A tyrosine on a loop of the target, a bacterial DUF1643 domain-containing protein, marks this site: a row of side chains from a 65-residue minibinder rests against it. All structures and binding outcomes here are computed, not measured.

Target: MDYLPICNETGKPQGGHRFVLEQPGEKMLLVVGLNPSNADETHPDLTMHKVMGFAEGGGYDGFAMLNLSSERATDKWSLSATLDEPMHRKNLDVAADLLQRYPTADILVAFGNDISAKPYLKRCFRDLYDVLRTSRGQWFQIGKLTVKGNPRHPLYARYDWGLVPFKVKKYMTKLK

Starting binder: MSARELLIRLYEKFVNFFDDVVDFFFFGSDGGNFPFDDDEDDEYYFYMNVLVFFEKQFEKLLKLL

This is the structural model for those sequences.
Amino acid sequence: MDYLPICNETGKPQGGHRFVLEQPGEKMLLVVGLNPSNADETHPDLTMHKVMGFAEGGGYDGFAMLNLSSERATDKWSLSATLDEPMHRKNLDVAADLLQRYPTADILVAFGNDISAKPYLKRCFRDLYDVLRTSRGQWFQIGKLTVKGNPRHPLYARYDWGLVPFKVKKYMTKLK
Amino acid sequence: MSARELLIRLYEKFVNFFDDVVDFFFFGSDGGNFPFDDDEDDEYYFYMNVLVFFEKQFEKLLKLL
Repeated sequence: MDYLPICNETGKPQGGHRFVLEQPGEKMLLVVGLNPSNADETHPDLTMHKVMGFAEGGGYDGFAMLNLSSERATDKWSLSATLDEPMHRKNLDVAADLLQRYPTADILVAFGNDISAKPYLKRCFRDLYDVLRTSRGQWFQIGKLTVKGNPRHPLYARYDWGLVPFKVKKYMTKLK
Repeated sequence: MSARELLIRLYEKFVNFFDDVVDFFFFGSDGGNFPFDDDEDDEYYFYMNVLVFFEKQFEKLLKLL
């Protein structure tokens, strides 16, 4: 597929917050990553190339890239020590708006083991789950869970592993 | 195909190759399932660090293109 998303973001040119990269289609995949890095409306990064590949392989013609944290960072160690509560609220509001527009969208959970990198990231997923669980679509992961029991990040996964059902309710009982 | 597209495809092949190497030498053919737990994952931590290091080099090269 071509890369033609709309970017919802705010803040300084360096850093700031990206809430979603959204490319509408008839069959939508909502992807939950860890945090945004460099991708914008015109420049996909490696993560977005992988996400598009997994979406195509699953038969999706649209996607929305969401994250546990909206804070742009090139690595997990650069994420802020505390959660920006107003930005987290906006991150949740953007996810809720997506579900109003795509009520049957499927959900790919793909944040990797780095959900443990900051203490607030697990709360971010709990809050996102409360929004995303209203979708009538199915939940997916890439291939098998990691050894630590987390869904795999697209950067470190093969396309031929495919999208596999994700037992989100079971995962939530172990999250904490 | 552009230089950028070639680099992306090379990264995709690298991921497959690296996974094949790790599976062959360390874990067998069980689809990337690792026998180690989090407390004893020195080998997992080591090869994940190698994979992350190369991923960052690919990102740097993409920024130049």

At the start, the binder's second helix lays Met48, Leu51, Val52 and Glu55 against that tyrosine, Tyr156. Its first helix runs past target Leu46, His49, Leu155, Arg158 and Tyr159. Each step swaps residues in the working design, the best so far, and is judged against it.

Q: Step 1 makes p.Ile8Tyr and p.Glu55Tyr. Which word fits the predicted binding, stronger or weaker?

A: Weaker, by far. Binder Ile8 originally touches target His49, and Glu55 lies against target Leu155 and Tyr156. The variant cannot be placed reliably, so neither swap can be singled out, and both are dropped.

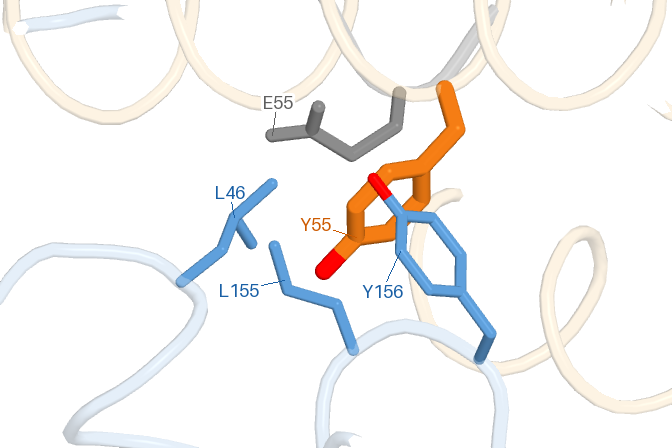
Binder p.Glu55Tyr laid onto the earlier pose, with the old side chain gray, the new one orange, and target Leu46, Leu155 and Tyr156 blue. Dashes in these pictures mark polar contacts in a single prediction; the text follows the consensus of the predictions, so the two can differ.

Q: After p.Phe34Ile and p.Glu59Tyr in step 2, how well does the binder bind?

A: Much less well, the prediction says. Beforehand, the binder's loop residue Phe34 grazes target Arg152, and Glu59 rests on target Leu46. Afterward there is no trustworthy pose to explain the loss. The starting design stays.

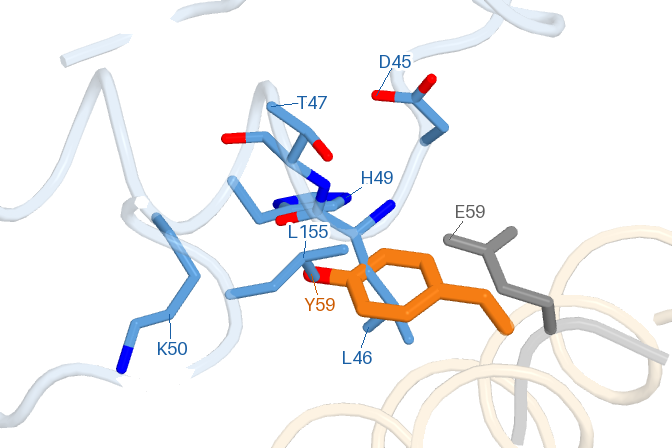
Binder p.Glu59Tyr laid onto the earlier pose, near target Asp45, Leu46, His49 and Leu155.

Q: With p.Ile8Tyr and p.Asp19Met in step 3, is the target held more or less avidly?

A: Far more avidly, as modelled, and this becomes the working design. Binder Tyr8 keeps the contact with target His49 and also reaches Leu46. Met19 trades a salt bridge with target Arg158 for packing against Tyr156 and Trp161, rings that suit a flexible, nonpolar side chain. Elsewhere, binder Asp23 pairs with target Arg152 and Phe27 meets target Val147, while Arg4 loses its hydrogen bond to the target's Pro44 backbone. The credit cannot be divided, but Tyr8's presence here casts suspicion on Tyr55 in step 1.

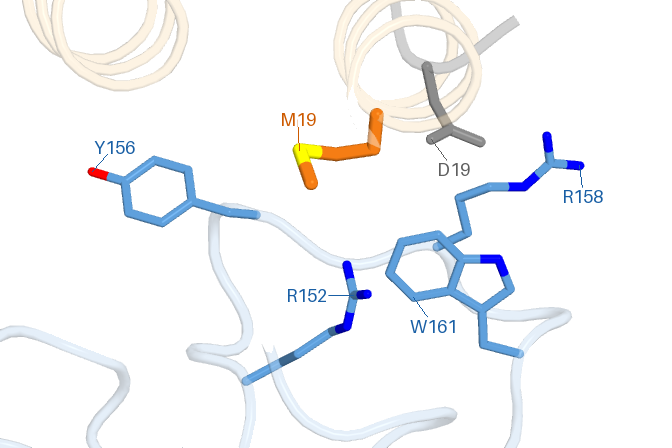
Binder p.Asp19Met with target Arg152, Tyr156, Arg158 and Trp161.

Q: True or false: p.Arg4Tyr, in step 4, changes binding very little.

A: False; predicted binding deteriorates sharply, and the swap is discarded. Binder Arg4 now only brushes target Pro44, yet with tyrosine there the complex has no dependable arrangement. So light a contact does not explain the loss.

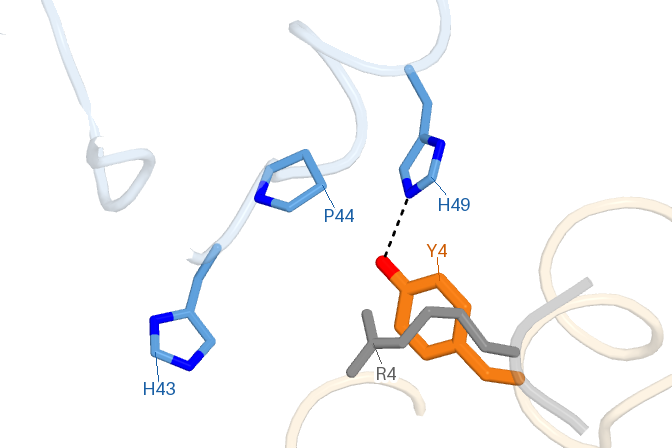
Binder p.Arg4Tyr with target His43, Pro44 and His49.

Q: Is the p.Leu7Ile variant of step 5 a stronger binder?

A: No, it is predicted to be much weaker, so Leu7 stays. Neither side chain keeps steady contact with the target. However, binder Tyr8 leaves target Leu46 for Pro44, and Val15 loses target Tyr156 and Ala157. Isoleucine branches close to the backbone and may disturb how the first helix sits.

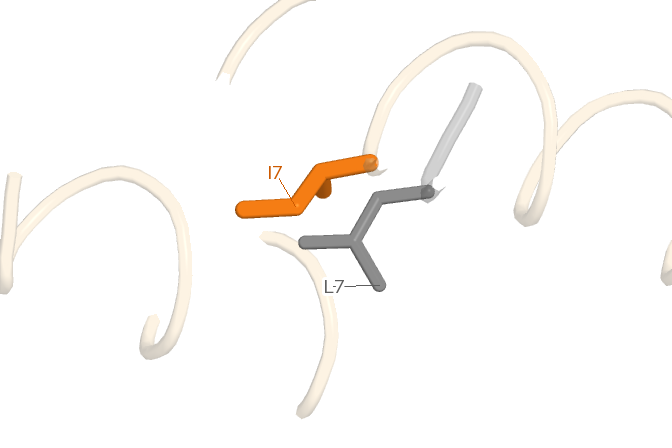
Binder p.Leu7Ile, with no target residue near enough to draw.

Q: Step 6 makes p.Val52Met. Is binding stronger or weaker?

A: Much weaker in the prediction, and Val52 is retained. Both side chains touch target Tyr156, but the hydrogen bonds from binder Glu55 to that tyrosine and from Tyr44 to target Asn113 disappear. The longer methionine may crowd an already snug fit.

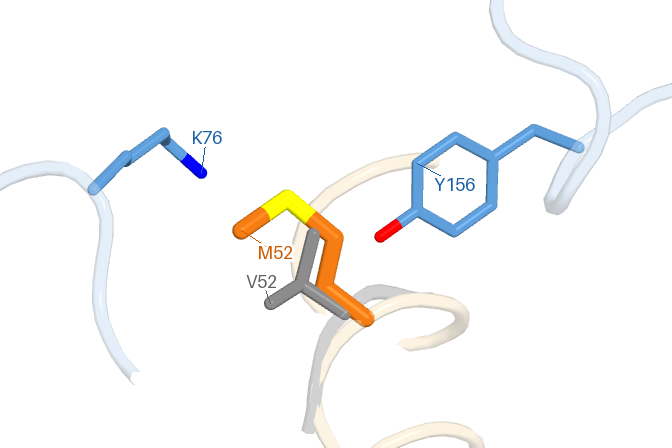
Binder p.Val52Met with target Lys76 and Tyr156.

Q: How well does the binder bind after step 7's p.Asp41Glu and p.Glu59Gln?

A: Less well, as computed, and neither is kept. Binder Asp41 forms a salt bridge with target Lys148, which Glu41 hardly touches. Gln59 still rests on target Leu46 and removes a negative charge near target Asp45, but lacks Glu59's hydrogen bond to the Leu46 backbone. Either lost interaction could matter.

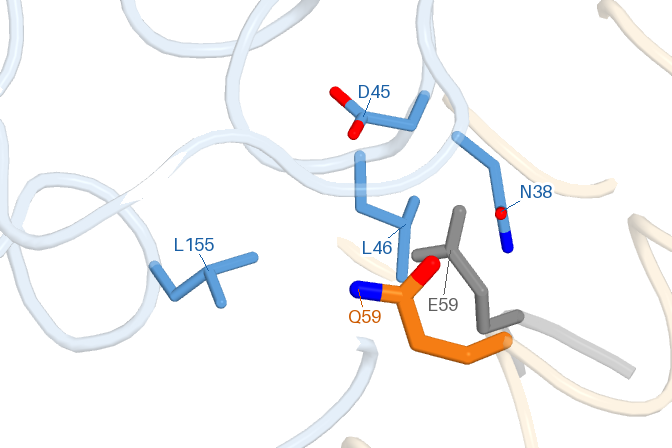
Binder p.Glu59Gln with target Asn38, Asp45, Leu46 and Leu155.

Q: After p.Glu12Asp in step 8, does the binder bind more or less avidly?

A: Apparently neither; modelled binding is about level, and Glu12 stays. Glu12 leans on target Tyr159, whereas Asp12 hydrogen-bonds to target His49 and Tyr159 and forms a salt bridge with Lys50. The binder shifts, though, parting Asp23 from target Arg152 and Phe27 from target Val147. Gains and losses seem to cancel.

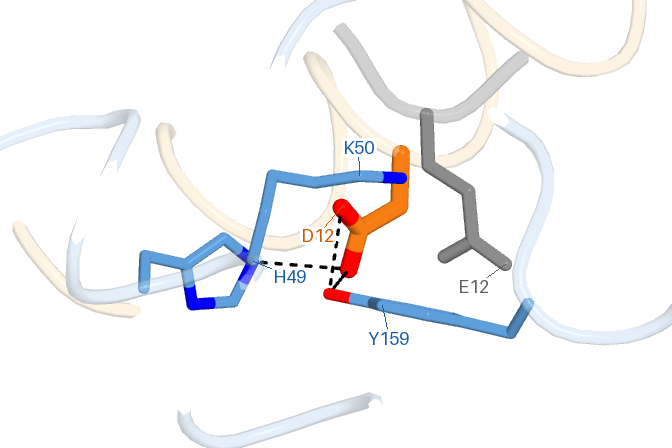
Binder p.Glu12Asp with target His49, Lys50 and Tyr159.

Q: True or false: step 9's p.Phe26Ile and p.Phe27Asp make little difference.

A: False; computed binding declines, and both phenylalanines remain. Binder Phe26 skims target Val147, while Phe27 covers Thr146 and Val147. Neither replacement holds a steady contact, the pose moves, and Asp23's salt bridge to target Arg152 breaks. Losing Phe27's ring is a plausible cause, though it is not tested alone.

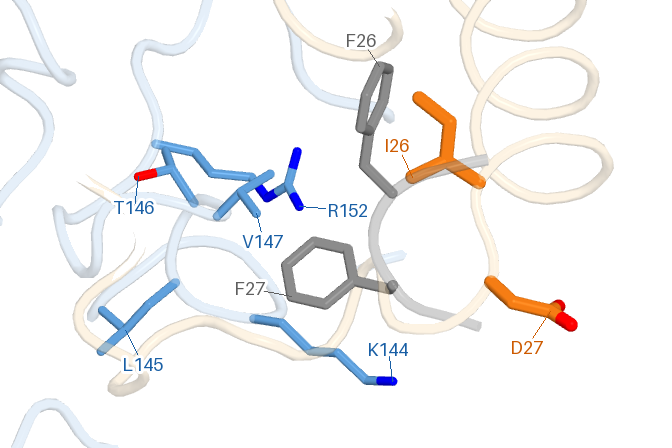
Binder p.Phe26Ile and p.Phe27Asp with target Thr146, Val147 and Arg152.

Q: Do p.Arg4Tyr and p.Leu10Met, in step 10, make a stronger binder?

A: No, a far weaker one is predicted, and the pair is set aside. Binder Arg4 has only its glancing contact with target Pro44, Leu10 has no lasting one, and the variant finds no reliable pose. Tyr4 alone does the same in step 4, so Met10 need not be to blame.

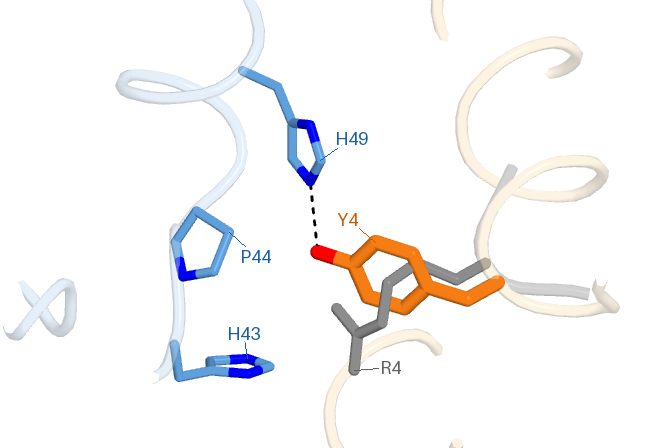
Binder p.Arg4Tyr beside target His43, Pro44 and His49.

Q: Stronger or weaker: which describes binding after p.Asn16Asp in step 11?

A: Neither; it is predicted to be about equal, so Asn16 stays. Both residues lie against target Arg158. Aspartate adds a backbone hydrogen bond to it but no salt bridge, which may be why the new charge brings no clear benefit.

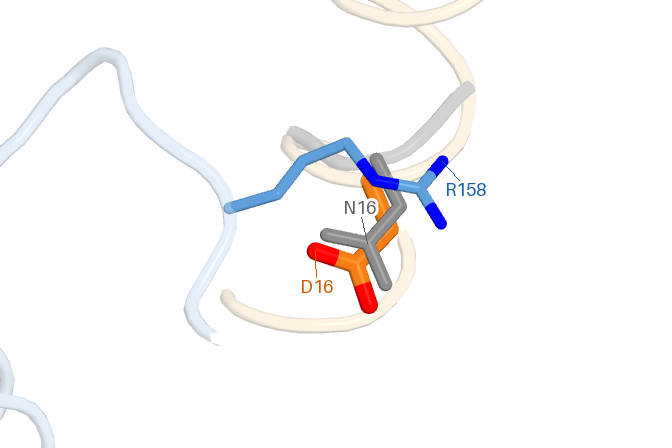
Binder p.Asn16Asp with target Arg158.

Q: After p.Met48Tyr in step 12, how well does the binder bind?

A: It is expected to bind less well, and Met48 is kept. Tyrosine still touches target Tyr156, but the binder shifts, taking Val15 off target Tyr156 and Ala157 and Asp23 away from target Arg152. A rigid ring probably fits here less easily than pliable methionine.

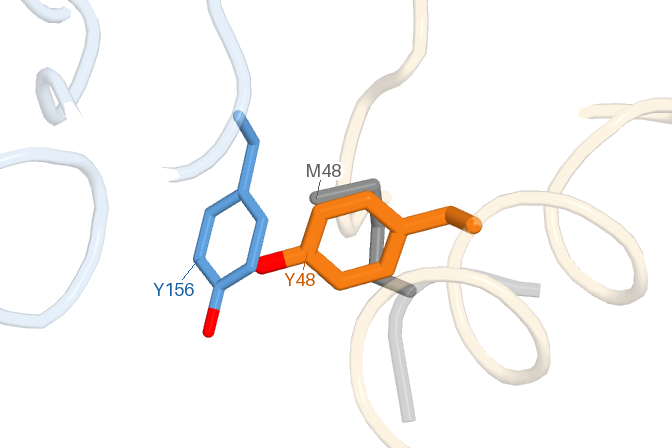
Binder p.Met48Tyr with target Tyr156.

Q: Does p.Glu55Pro, in step 13, make binding more or less avid?

A: Far less avid, by prediction, so Glu55 remains. Proline still touches target Tyr156 but gives up the hydrogen bond to it and the packing against Leu155. Binder Met48 also loses target Tyr156, and Tyr44 loses target Asn113 and Val147. Proline cannot donate a helical backbone hydrogen bond and likely distorts the second helix.

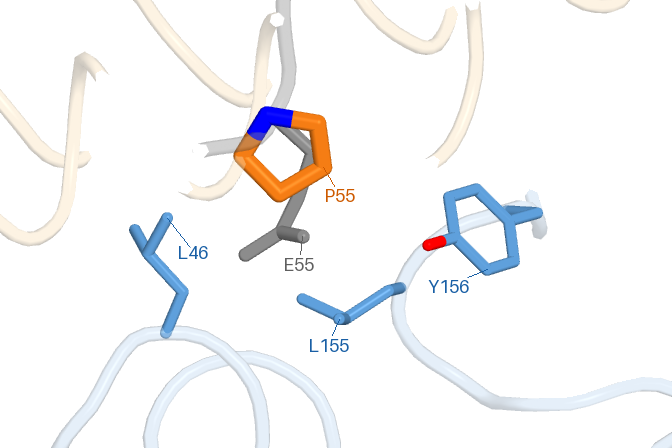
Binder p.Glu55Pro with target Leu46, Leu155 and Tyr156.

Q: True or false: p.Tyr45Asp, in step 14, leaves binding much as it is.

A: False; predicted binding improves, and this becomes the working design. Binder Tyr45 merely rests against target Lys148, whereas aspartate forms a salt bridge with it, suggesting that this lysine prefers an opposite charge to a ring. Binder Leu62 also gains contact with the target's own Asp45, while Val15 loses target Ala157.

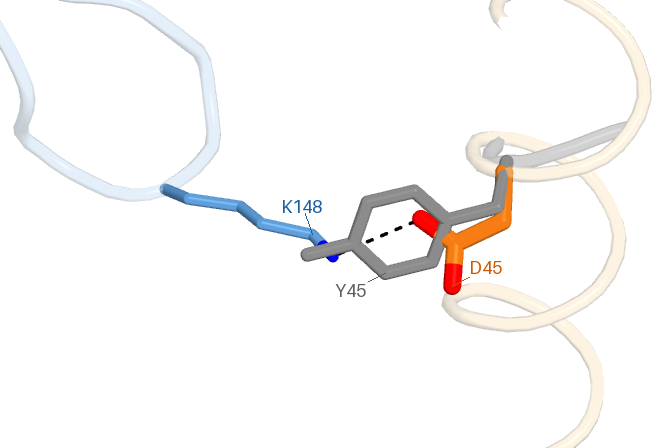
Binder p.Tyr45Asp with target Lys148.

Q: Is step 15's p.Tyr44Glu variant a stronger binder?

A: No, it is modelled as weaker, and Tyr44 stays. Both residues hydrogen-bond to target Asn113 and touch Val147. Glutamate adds hydrogen bonds to the target's Val147 and Lys148 backbone but loses the ring's packing against Lys148, while binder Val15 and Met19 come off target Tyr156. The lost packing seems to outweigh the new bonds.

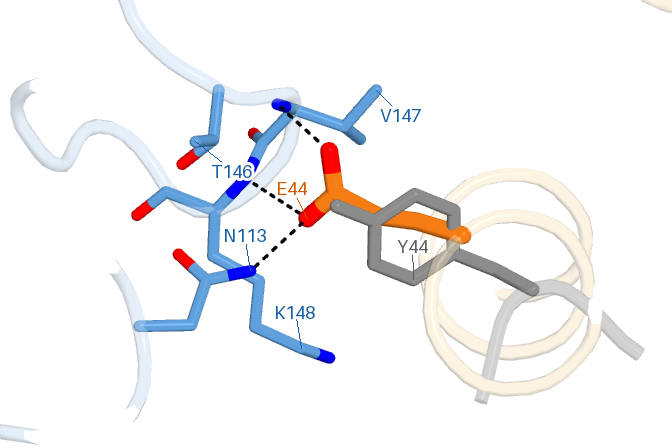
Binder p.Tyr44Glu with target Asn113, Thr146, Val147 and Lys148.

The best design overall carries p.Ile8Tyr, p.Asp19Met and p.Tyr45Asp. It is predicted to bind far better than the start, through a confidently modelled interface.

Final binder: MSARELLYRLYEKFVNFFMDVVDFFFFGSDGGNFPFDDDEDDEYDFYMNVLVFFEKQFEKLLKLL

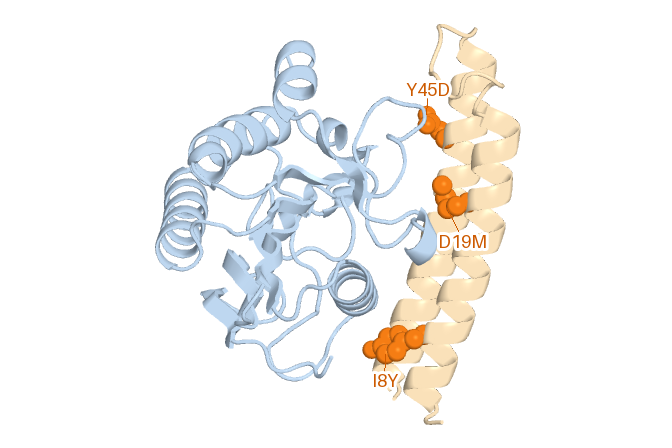
The whole final complex, with the target pale blue, the binder pale orange, and side chains that differ from the start as orange spheres.

Q: What does this target want from a binder?

A: The predictions favor nonpolar side chains around target Tyr156, supplied by binder Val15, Met19, Met48, Leu51 and Val52, with Glu55 alongside. They favor rings nearby: binder Tyr8 and Tyr11 on target Leu46, and Phe27 and Tyr44 on target Val147. Acids suit the site's positive charges, with binder Asp20, Asp23 and Asp45 meeting target Arg158, Arg152 and Lys148 respectively. Aspartate at binder position 12 or 16 is tolerated without clear gain.

The predictions argue against extra bulk at binder positions 48 and 52, proline at 55, glutamate at 44, tyrosine at 4 and isoleucine at 7. Those last two show that even a residue with little or no target contact can be costly to swap.